Designing a nanobody against a DUF1496 domain-containing protein

The target is a DUF1496 domain-containing protein from Gammaproteobacteria, or possibly one domain of it: MKIANITFMLIGLSLSFNTYAKEYRGEIQSLGTGSLYGERCEFDSCAVIMVEDSHVGTCGPDSWDFVIRTDTESGKATLSQVLTAYTTGKEVVIGGTGKCDLMSTVESLKYIYFKFK

The binder starts as this nanobody: QVQLVESGGGLVQAGGSLRLSCGASGTTLIADAWGWYRQASGKQRELVASINIRGRKKYADSVKGRFTISRDNAKNTVYLQMNSLKPEDTAVYYCKALEIYGKKEEYYWGQGTQVTVSS

In silico complex, binder last:
């Protein structure tokens, strides 16, 4: 009889399982590079990013919020954007993958961009 | 071998409070970060709160304002104060620690403690 009501509640709960990771919007607080993070990472070269305290991801606990694979051309370009954002203090938008597949306690970065001038 | 041990779980009525504790046994652990995860029956495990060595705290939206994470560095212990508990908070709660030893990072899990919130 009330199957439709249960279905709506289940559909509502399913919609709360967002298939897209929450975007971070704000400044870069810190950046780490070097062999330490490569050794910690599933690949030879990774960089780690700290953002403002208001961001919570699906991974943790860690001091770092996002990780970038930097042994690829796109990863090196991403690192350049992060460095520029860090040094200028300008806001960025970061999308994470929602997954902890490069480092078990750090969310993998999917994309970063500056806001429109 | 580092073993994390949770305590403080149990049965509580909705609206009640519980305080979870987690600490290492068998050896000294100086954790650089602590986290609390929970896993309800049939659900994926989720991070509910974390705290780093400088005291930076993070909370899942579902528990923000109700749960408080804290740490006692002298005792190498992390706590989760859970207020205004709801039946939806029923889960096994796990602590997780990140330890940086030299230039090597290691992660540890507890075995979990059951929290049951009755209506």
């Amino acid at each position: 009889m009330k199957i439709a009501n249960i279905t709506f509640m289940l559909i509502g709960l399913s919609l709360s399982f967002n298939t897209y990771a929450k975007e971070y919007r704000g400044e870069i607080q810190s950046l780490g590079t070097g062999s330490l993070y490569g050794e910690r990472c599933e690949f030879d070269s990774c960089a780690v990013i700290m953002v403002e305290d208001s961001h919570v991801g699906t991974c943790g606990p860690d001091s770092w919020d996002f990780v970038i694979r930097t042994d690829t051309e796109s990863g090196k370009a991403t690192l350049s954007q992060v460095l520029t954002a860090y040094t200028t203090g300008k806001e960025v938008v970061i999308g994470g993958t929602g997954k902890c597949d490069l480092m078990s306690t750090v969310e993998s970065l999917k994309y970063i961009y500056f806001k429109f001038k | 071998q580092v073993q994390l041990v949770e305590s403080g779980g149990g049965l509580v009525q909705a609206g009640g409070s519980l305080r979870l504790s987690c600490g290492a046994s068998g050896t000294t652990l100086i954790a650089d970060a602590w986290g609390w995860y929970r896993q309800a029956s049939g659900k994926q495990r989720e991070l509910v709160a974390s705290i780093n060595i400088r005291g930076r705290k993070k909370y899942a939206d579902s528990v923000k304002g109700r749960f408080t994470i804290s740490r006692d560095n002298a005792k190498n212990t992390v706590y989760l104060q859970m207020n205004s508990l709801k039946p939806e908070d029923t889960a096994v709660y796990y602590c997780k620690a990140l330890e940086i030893y030299g230039k090597k990072e290691e992660y540890y899990w507890g075995q979990g403690t059951q929290v049951t919130v009755s209506s």

The site of interest lies mostly in the target's loops, at V51 to D53, H55, V56, G60 to W64, S104 and T105. Target strands add M50 and D65, and helices add L36, E39 and R40. All structures and outcomes here are computed rather than measured, so they are plausible predictions that remain untested. Numbering runs sequentially along each chain and follows no antibody scheme. Every replacement is made in the binder, on the running best, which at first is the starting design.

1. What happens when K58S/Y59N/L98I puts small polar side chains in CDR2 and moves a side-chain branch in CDR3? The variant is less likely to bind, by the model, and is set aside. It gives up a positive charge and an aromatic ring, but neither it nor the starting design can be placed reliably on the target, so no contact explains the loss.

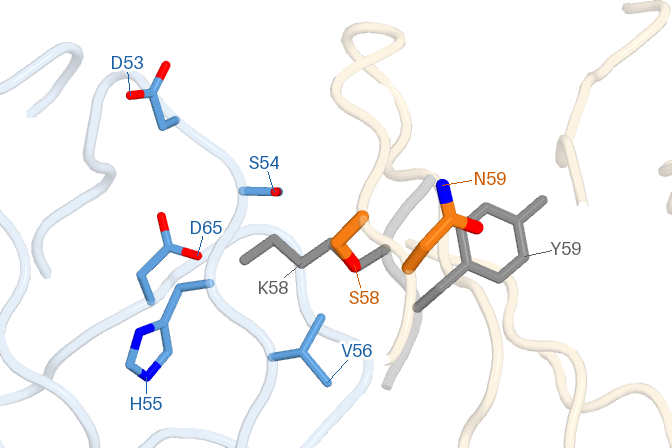
K58S/Y59N is shown near target D53, H55, V56 and D65, with old side chains gray, new ones orange and target residues blue. The close-ups each come from a single predicted structure, whose polar contacts are dashed; the discussion ignores those that don't recur across predictions.

2. How does the binder fare with G35W/K103F/Y107Q, which adds aromatic rings to CDR1 and CDR3 and removes another from CDR3? It is predicted to bind more weakly, and the starting design stays. Large rings can bury surface where there is room for them, but with no trustworthy pose we cannot tell whether these fit.

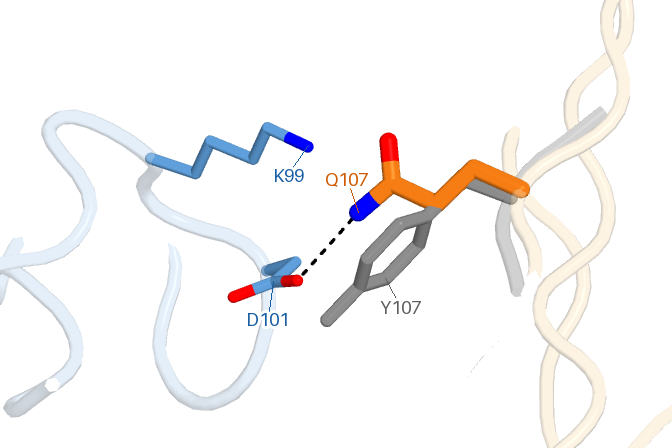
Y107Q appears with target K99 and D101, the old binder overlaid on the new pose.

3. Does a long, positive side chain in CDR1, from A33R, suit this target? By the model, binding becomes less likely, so binder A33 remains. The site has several acidic residues, yet adding a positive charge here is evidently not enough. The placement is uncertain before and after, which leaves the cause open.

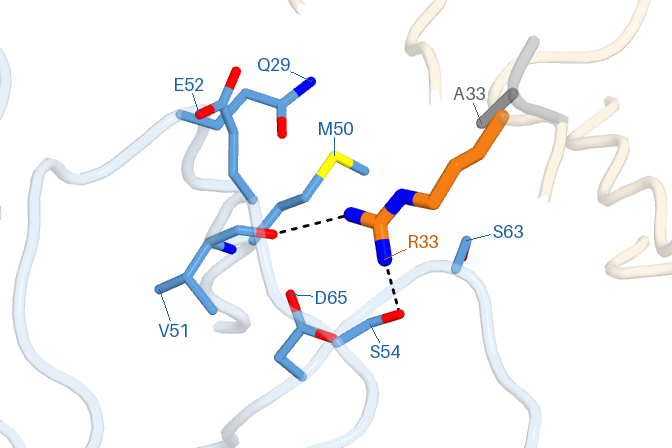
A33R is drawn with target M50, E52, S63 and D65, the old binder overlaid on the new pose.

4. What about L98G/E105L, which removes one CDR3 side chain and makes another hydrophobic? Weaker binding is predicted, and the pair is dropped. Glycine generally loosens a backbone and leucine cannot pair with a charge, but without a settled pose or separate tests neither can be blamed.

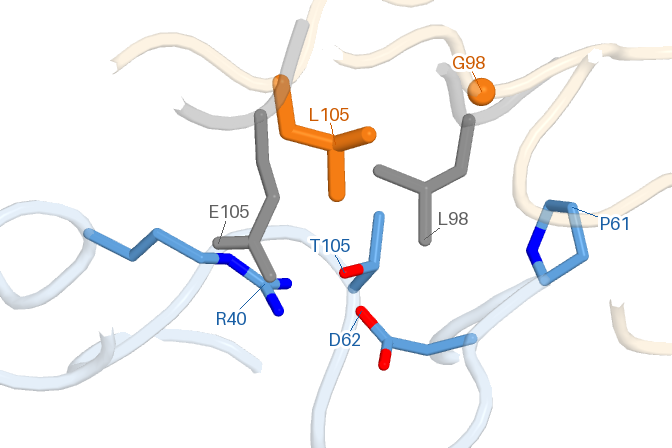
L98G/E105L is shown with target R40, P61, D62 and T105.

5. Suppose each CDR receives a replacement, as in W34I/K57H/E105D: what follows? The variant is about as likely to bind as the starting design, by the model, and is not kept. Its position on the target is still unresolved. The replacements may each matter little, or their effects may cancel.

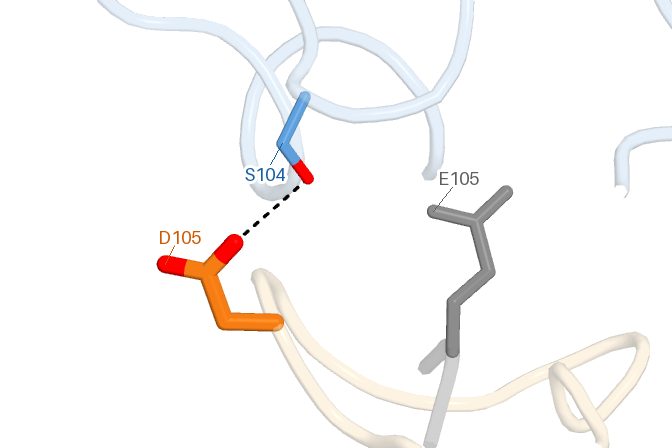
E105D appears beside target S104, the old binder overlaid on the new pose.

6. What does a single methyl group do, added to CDR1 by G35A? The nanobody is predicted to bind more weakly and keeps its glycine. There are no dependable contacts to consult. Since the variant with tryptophan here also lost ground, the position may have little room for a side chain.

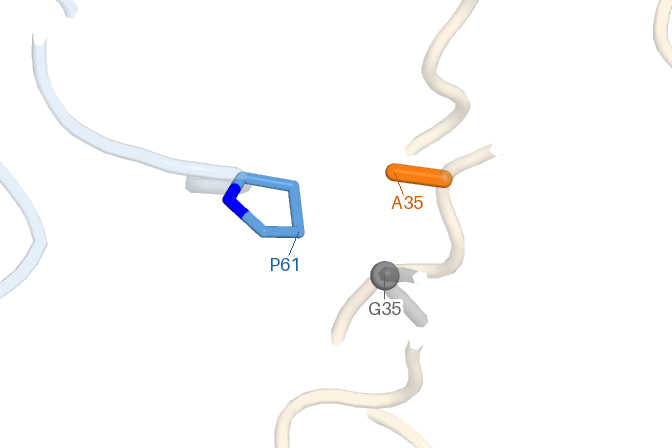
G35A is shown with target P61.

7. What comes of exchanging a CDR2 arginine for leucine, in R54L? This variant is more likely to bind, by the model, and becomes the running best. The binder now has a credible pose, although its L54 makes no consistent contact with the target. The benefit may therefore be indirect: perhaps removing a charge from a loop that also carries binder R56, K57 and K58 helps that loop settle.

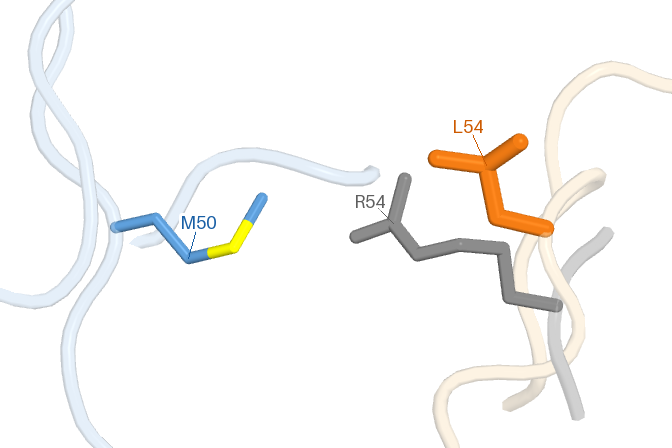
R54L is shown with target M50.

8. How much do the mild-looking replacements A33T/R56K/K58R, in CDR1 and CDR2, matter? Predicted binding is far weaker, and the variant is discarded. In the running best, binder A33 rests against target P61 and D62. Binder R56 lies on target M50, hydrogen-bonds to the V51 backbone and forms salt bridges with D53 and D65, while binder K58 meets target H55 and V56 and also pairs with D65. The variant has no reliable pose at all. Its charge is unchanged, so size and geometry probably matter, though the replacements cannot be judged separately.

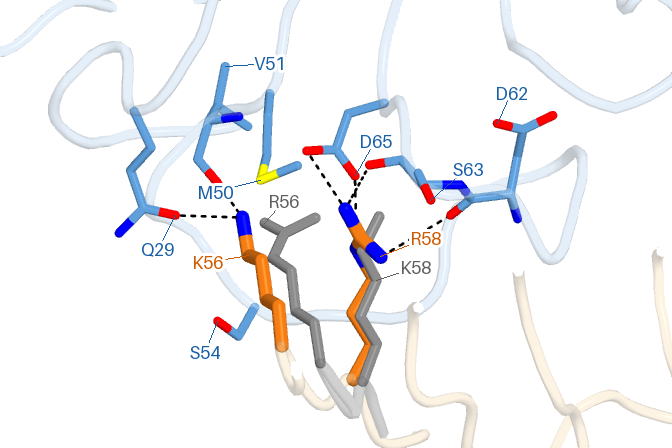
R56K/K58R is drawn among target M50, V51, D62, S63 and D65.

9. What if side chains shrink in CDR2 and CDR3, through N52S/K103G/Y107L? The model predicts tighter binding, and all three are carried forward. Binder S52 sits against target S63, as the asparagine did. Binder K103 lay against target E39, whereas G103 only grazes target L36, E39 and R40. Binder Y107 hardly reached target S104, but L107 nestles against target T105. Leucine suits threonine's methyl group, which offers a plausible source of the gain, although no replacement is isolated.

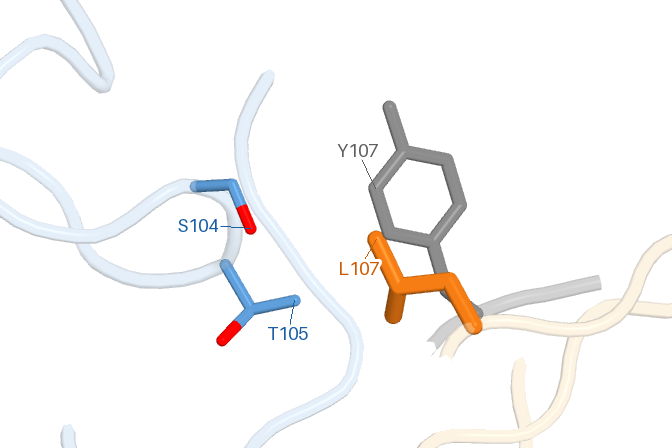
Y107L is shown beside target S104 and T105.

10. How does the site respond to hydrophobic and aromatic side chains in CDR2, from R56I/K58Y? The variant is far less likely to bind, by the model, and the running best stands. Beforehand, binder R56 and K58 both pair with target D65, and R56 also hydrogen-bonds to the backbone of target V51 and S63. Afterwards the binder cannot be placed with confidence. Neither new side chain can form a salt bridge, which suggests that the polar network around target D65 anchors the complex.

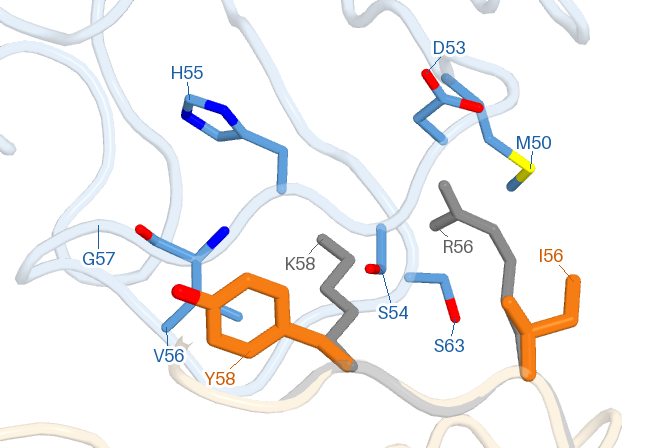
R56I/K58Y is overlaid on the earlier design's pose, with target M50, D53, H55, V56 and S63.

11. And if E105L/L107K trades an acid for leucine and a leucine for a base in CDR3? Binding is predicted to be much weaker, so neither is kept. Binder E105 had a salt bridge to target R40 and a hydrogen bond to target S104, and binder L107 leaned on target T105. The variant has no convincing pose. Removing a negative charge and adding a positive one near the target's arginine may be unfavorable, as may losing the leucine's packing.

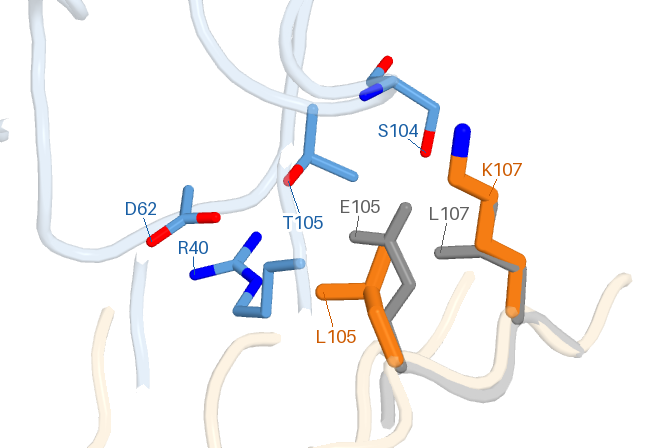
E105L/L107K is overlaid on the earlier design's pose, with target R40, D62, S104 and T105.

12. What happens when that glutamate alone becomes aromatic, in E105Y? Predicted binding is essentially unchanged, and the running best retains E105. The salt bridge to target R40 and the hydrogen bond to target S104 give way to tyrosine lying against R40. Aromatic rings often associate well with arginine, so this packing may repay the lost polar contacts.

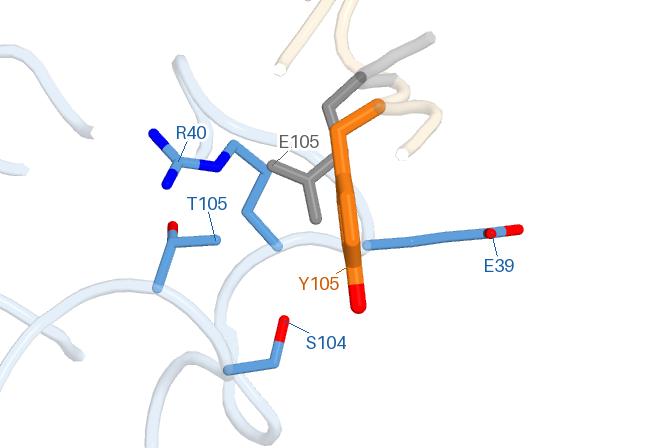
E105Y is shown with target E39, R40, S104 and T105.

13. What does proline do near the start of CDR3, in L98P? By the model, it makes binding far less likely, and leucine stays. Binder L98 rested on target D62, whereas P98 meets target T105. Binder S50 loses target P61, and binder L107 loses target T105. Binder E105 gains a hydrogen bond to T105, but both it and binder D32 come close to the like charge of target D62. Such scattered changes suggest that proline, with its constrained backbone, shifts how the loop sits.

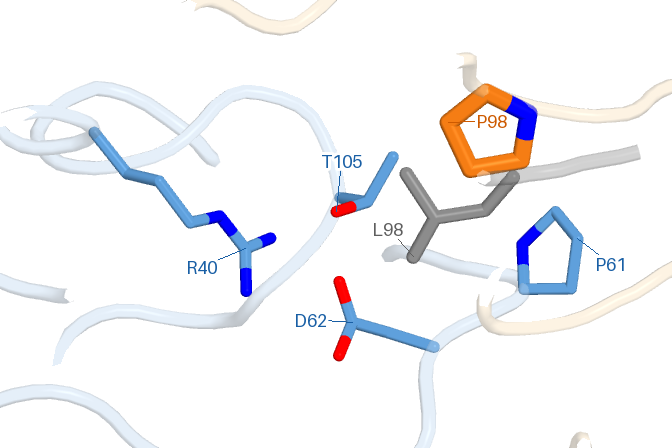
L98P is drawn with target R40, P61, D62 and T105.

14. Does it matter if E105D shortens the CDR3 acid by one carbon? The variant is predicted to bind more tightly and takes over as the running best. Binder D105 keeps the salt bridge to target R40 and now also packs against it, while the hydrogen bond to target S104 disappears. The shorter side chain may give a snugger fit to the arginine. Variant 5 included this replacement without a gain, but alongside others and in a binder with no settled pose.

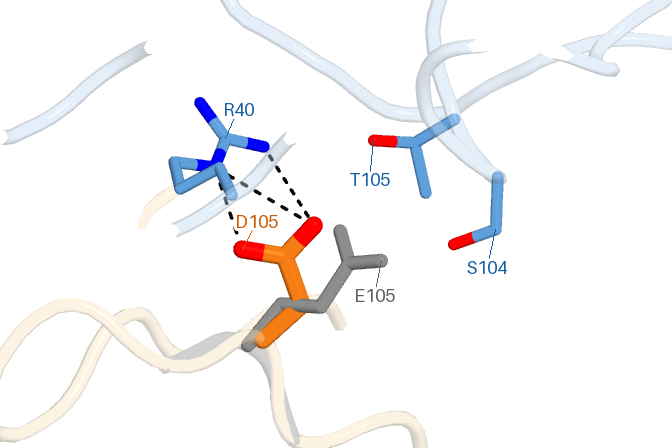
E105D is shown with target R40, S104 and T105.

15. What if D105G removes that side chain altogether? The binder is then expected to bind more weakly, so aspartate is retained. Glycine only brushes target R40, with neither the salt bridge nor the packing. Binder S50 also parts from target P61, and binder L98 from target T105. Taken with the glutamate and tyrosine results, this suggests that position 105 contributes by engaging the target's arginine.

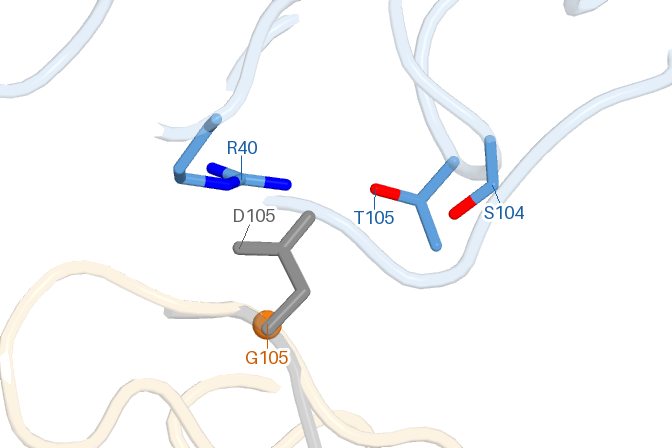
D105G is shown with target R40, S104 and T105.

16. How does L98V/G103Y fare, trimming one CDR3 side chain and adding a ring further along? It is much less likely to bind, by the model, and is left behind. Binder V98 keeps leucine's contact with target T105 but exchanges target D62 for P61. Binder Y103 merely skims target E39, where glycine also skimmed L36 and R40. Contacts appear with target S63 and S104, but binder A33, D61 and L107 lose target D62, K22 and T105, respectively. Either replacement could be behind this rearrangement.

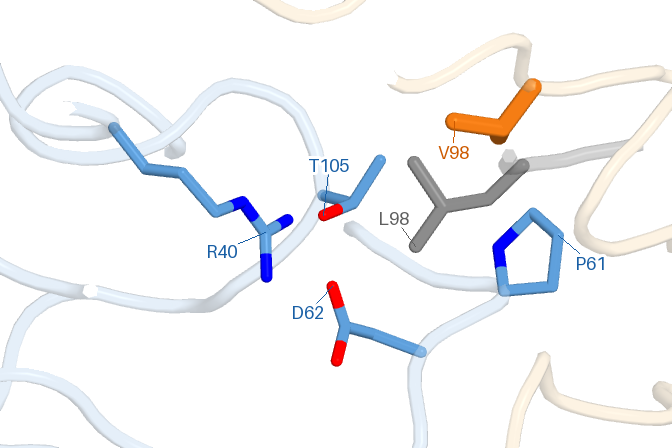
L98V is drawn with target R40, P61, D62 and T105.

17. What follows from K57R/E99L, which exchanges bases in CDR2 and removes an acid from CDR3? Tighter binding is predicted, and both replacements are kept. Neither old side chain touched the target consistently; now binder R57 just reaches target D53, and binder L99 still has no steady partner. Elsewhere, binder S52 gains a hydrogen bond to target S63, and binder L54 settles against the same serine. Binder L47, S50 and D61 lose target V56, P61 and K22, respectively, and binder D32 approaches the like charge of target D62. These mixed changes do not clearly explain the gain, which may be indirect.

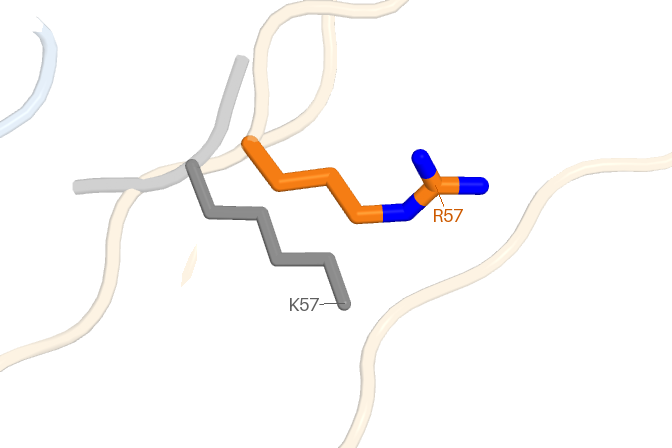
K57R is shown with no target residue close enough to be drawn.

The best design overall is variant 17, which carries N52S/R54L/K57R/E99L/K103G/E105D/Y107L. It is far more likely to bind than the starting design, by the model, and its interface is predicted with moderate confidence. Its sequence is: QVQLVESGGGLVQAGGSLRLSCGASGTTLIADAWGWYRQASGKQRELVASISILGRRKYADSVKGRFTISRDNAKNTVYLQMNSLKPEDTAVYYCKALLIYGGKDELYWGQGTQVTVSS

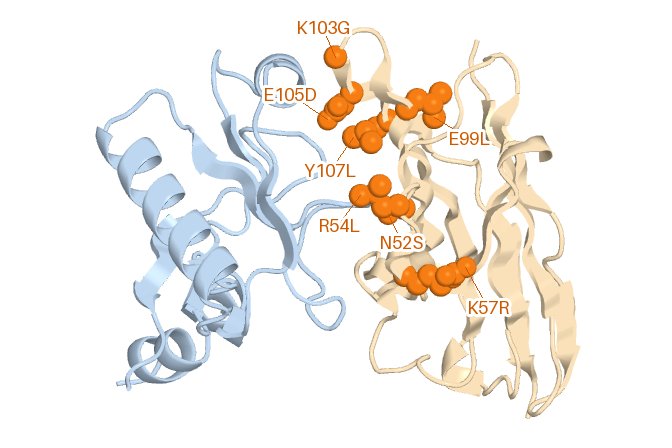
The whole final complex is shown with the target pale blue, the binder pale orange and the side chains that differ from the start as orange spheres.

What, then, does this target want from a binder? In CDR2, the predictions favor arginine at 56 and lysine at 58. Both pair with target D65 and hydrogen-bond to the target's backbone, and binder R56 also reaches target D53 and M50. Nearby they favor leucine over arginine at 54, which ends up beside binder S52 against target S63. The target's G60 to D62 stretch is met by the small binder A33 and by binder Y37 and K96, which hydrogen-bond to the G60 backbone but were never varied.

In CDR3, the predictions favor a side chain at 105 that engages target R40, with aspartate the best of those tried; in the final design it also hydrogen-bonds to target S104. Binder I100 lies against that same arginine, and binder G103 bonds to it backbone to backbone. Leucines at binder 98 and 107 supply packing against target T105.

The predictions argue against arginine at binder 33, alanine at 35, proline at 98 and glycine at 105, each tested alone. Every variant that altered binder R56, K58 or L98 also fared worse, mostly with several replacements at once, so even chemically similar substitutes at those positions deserve caution.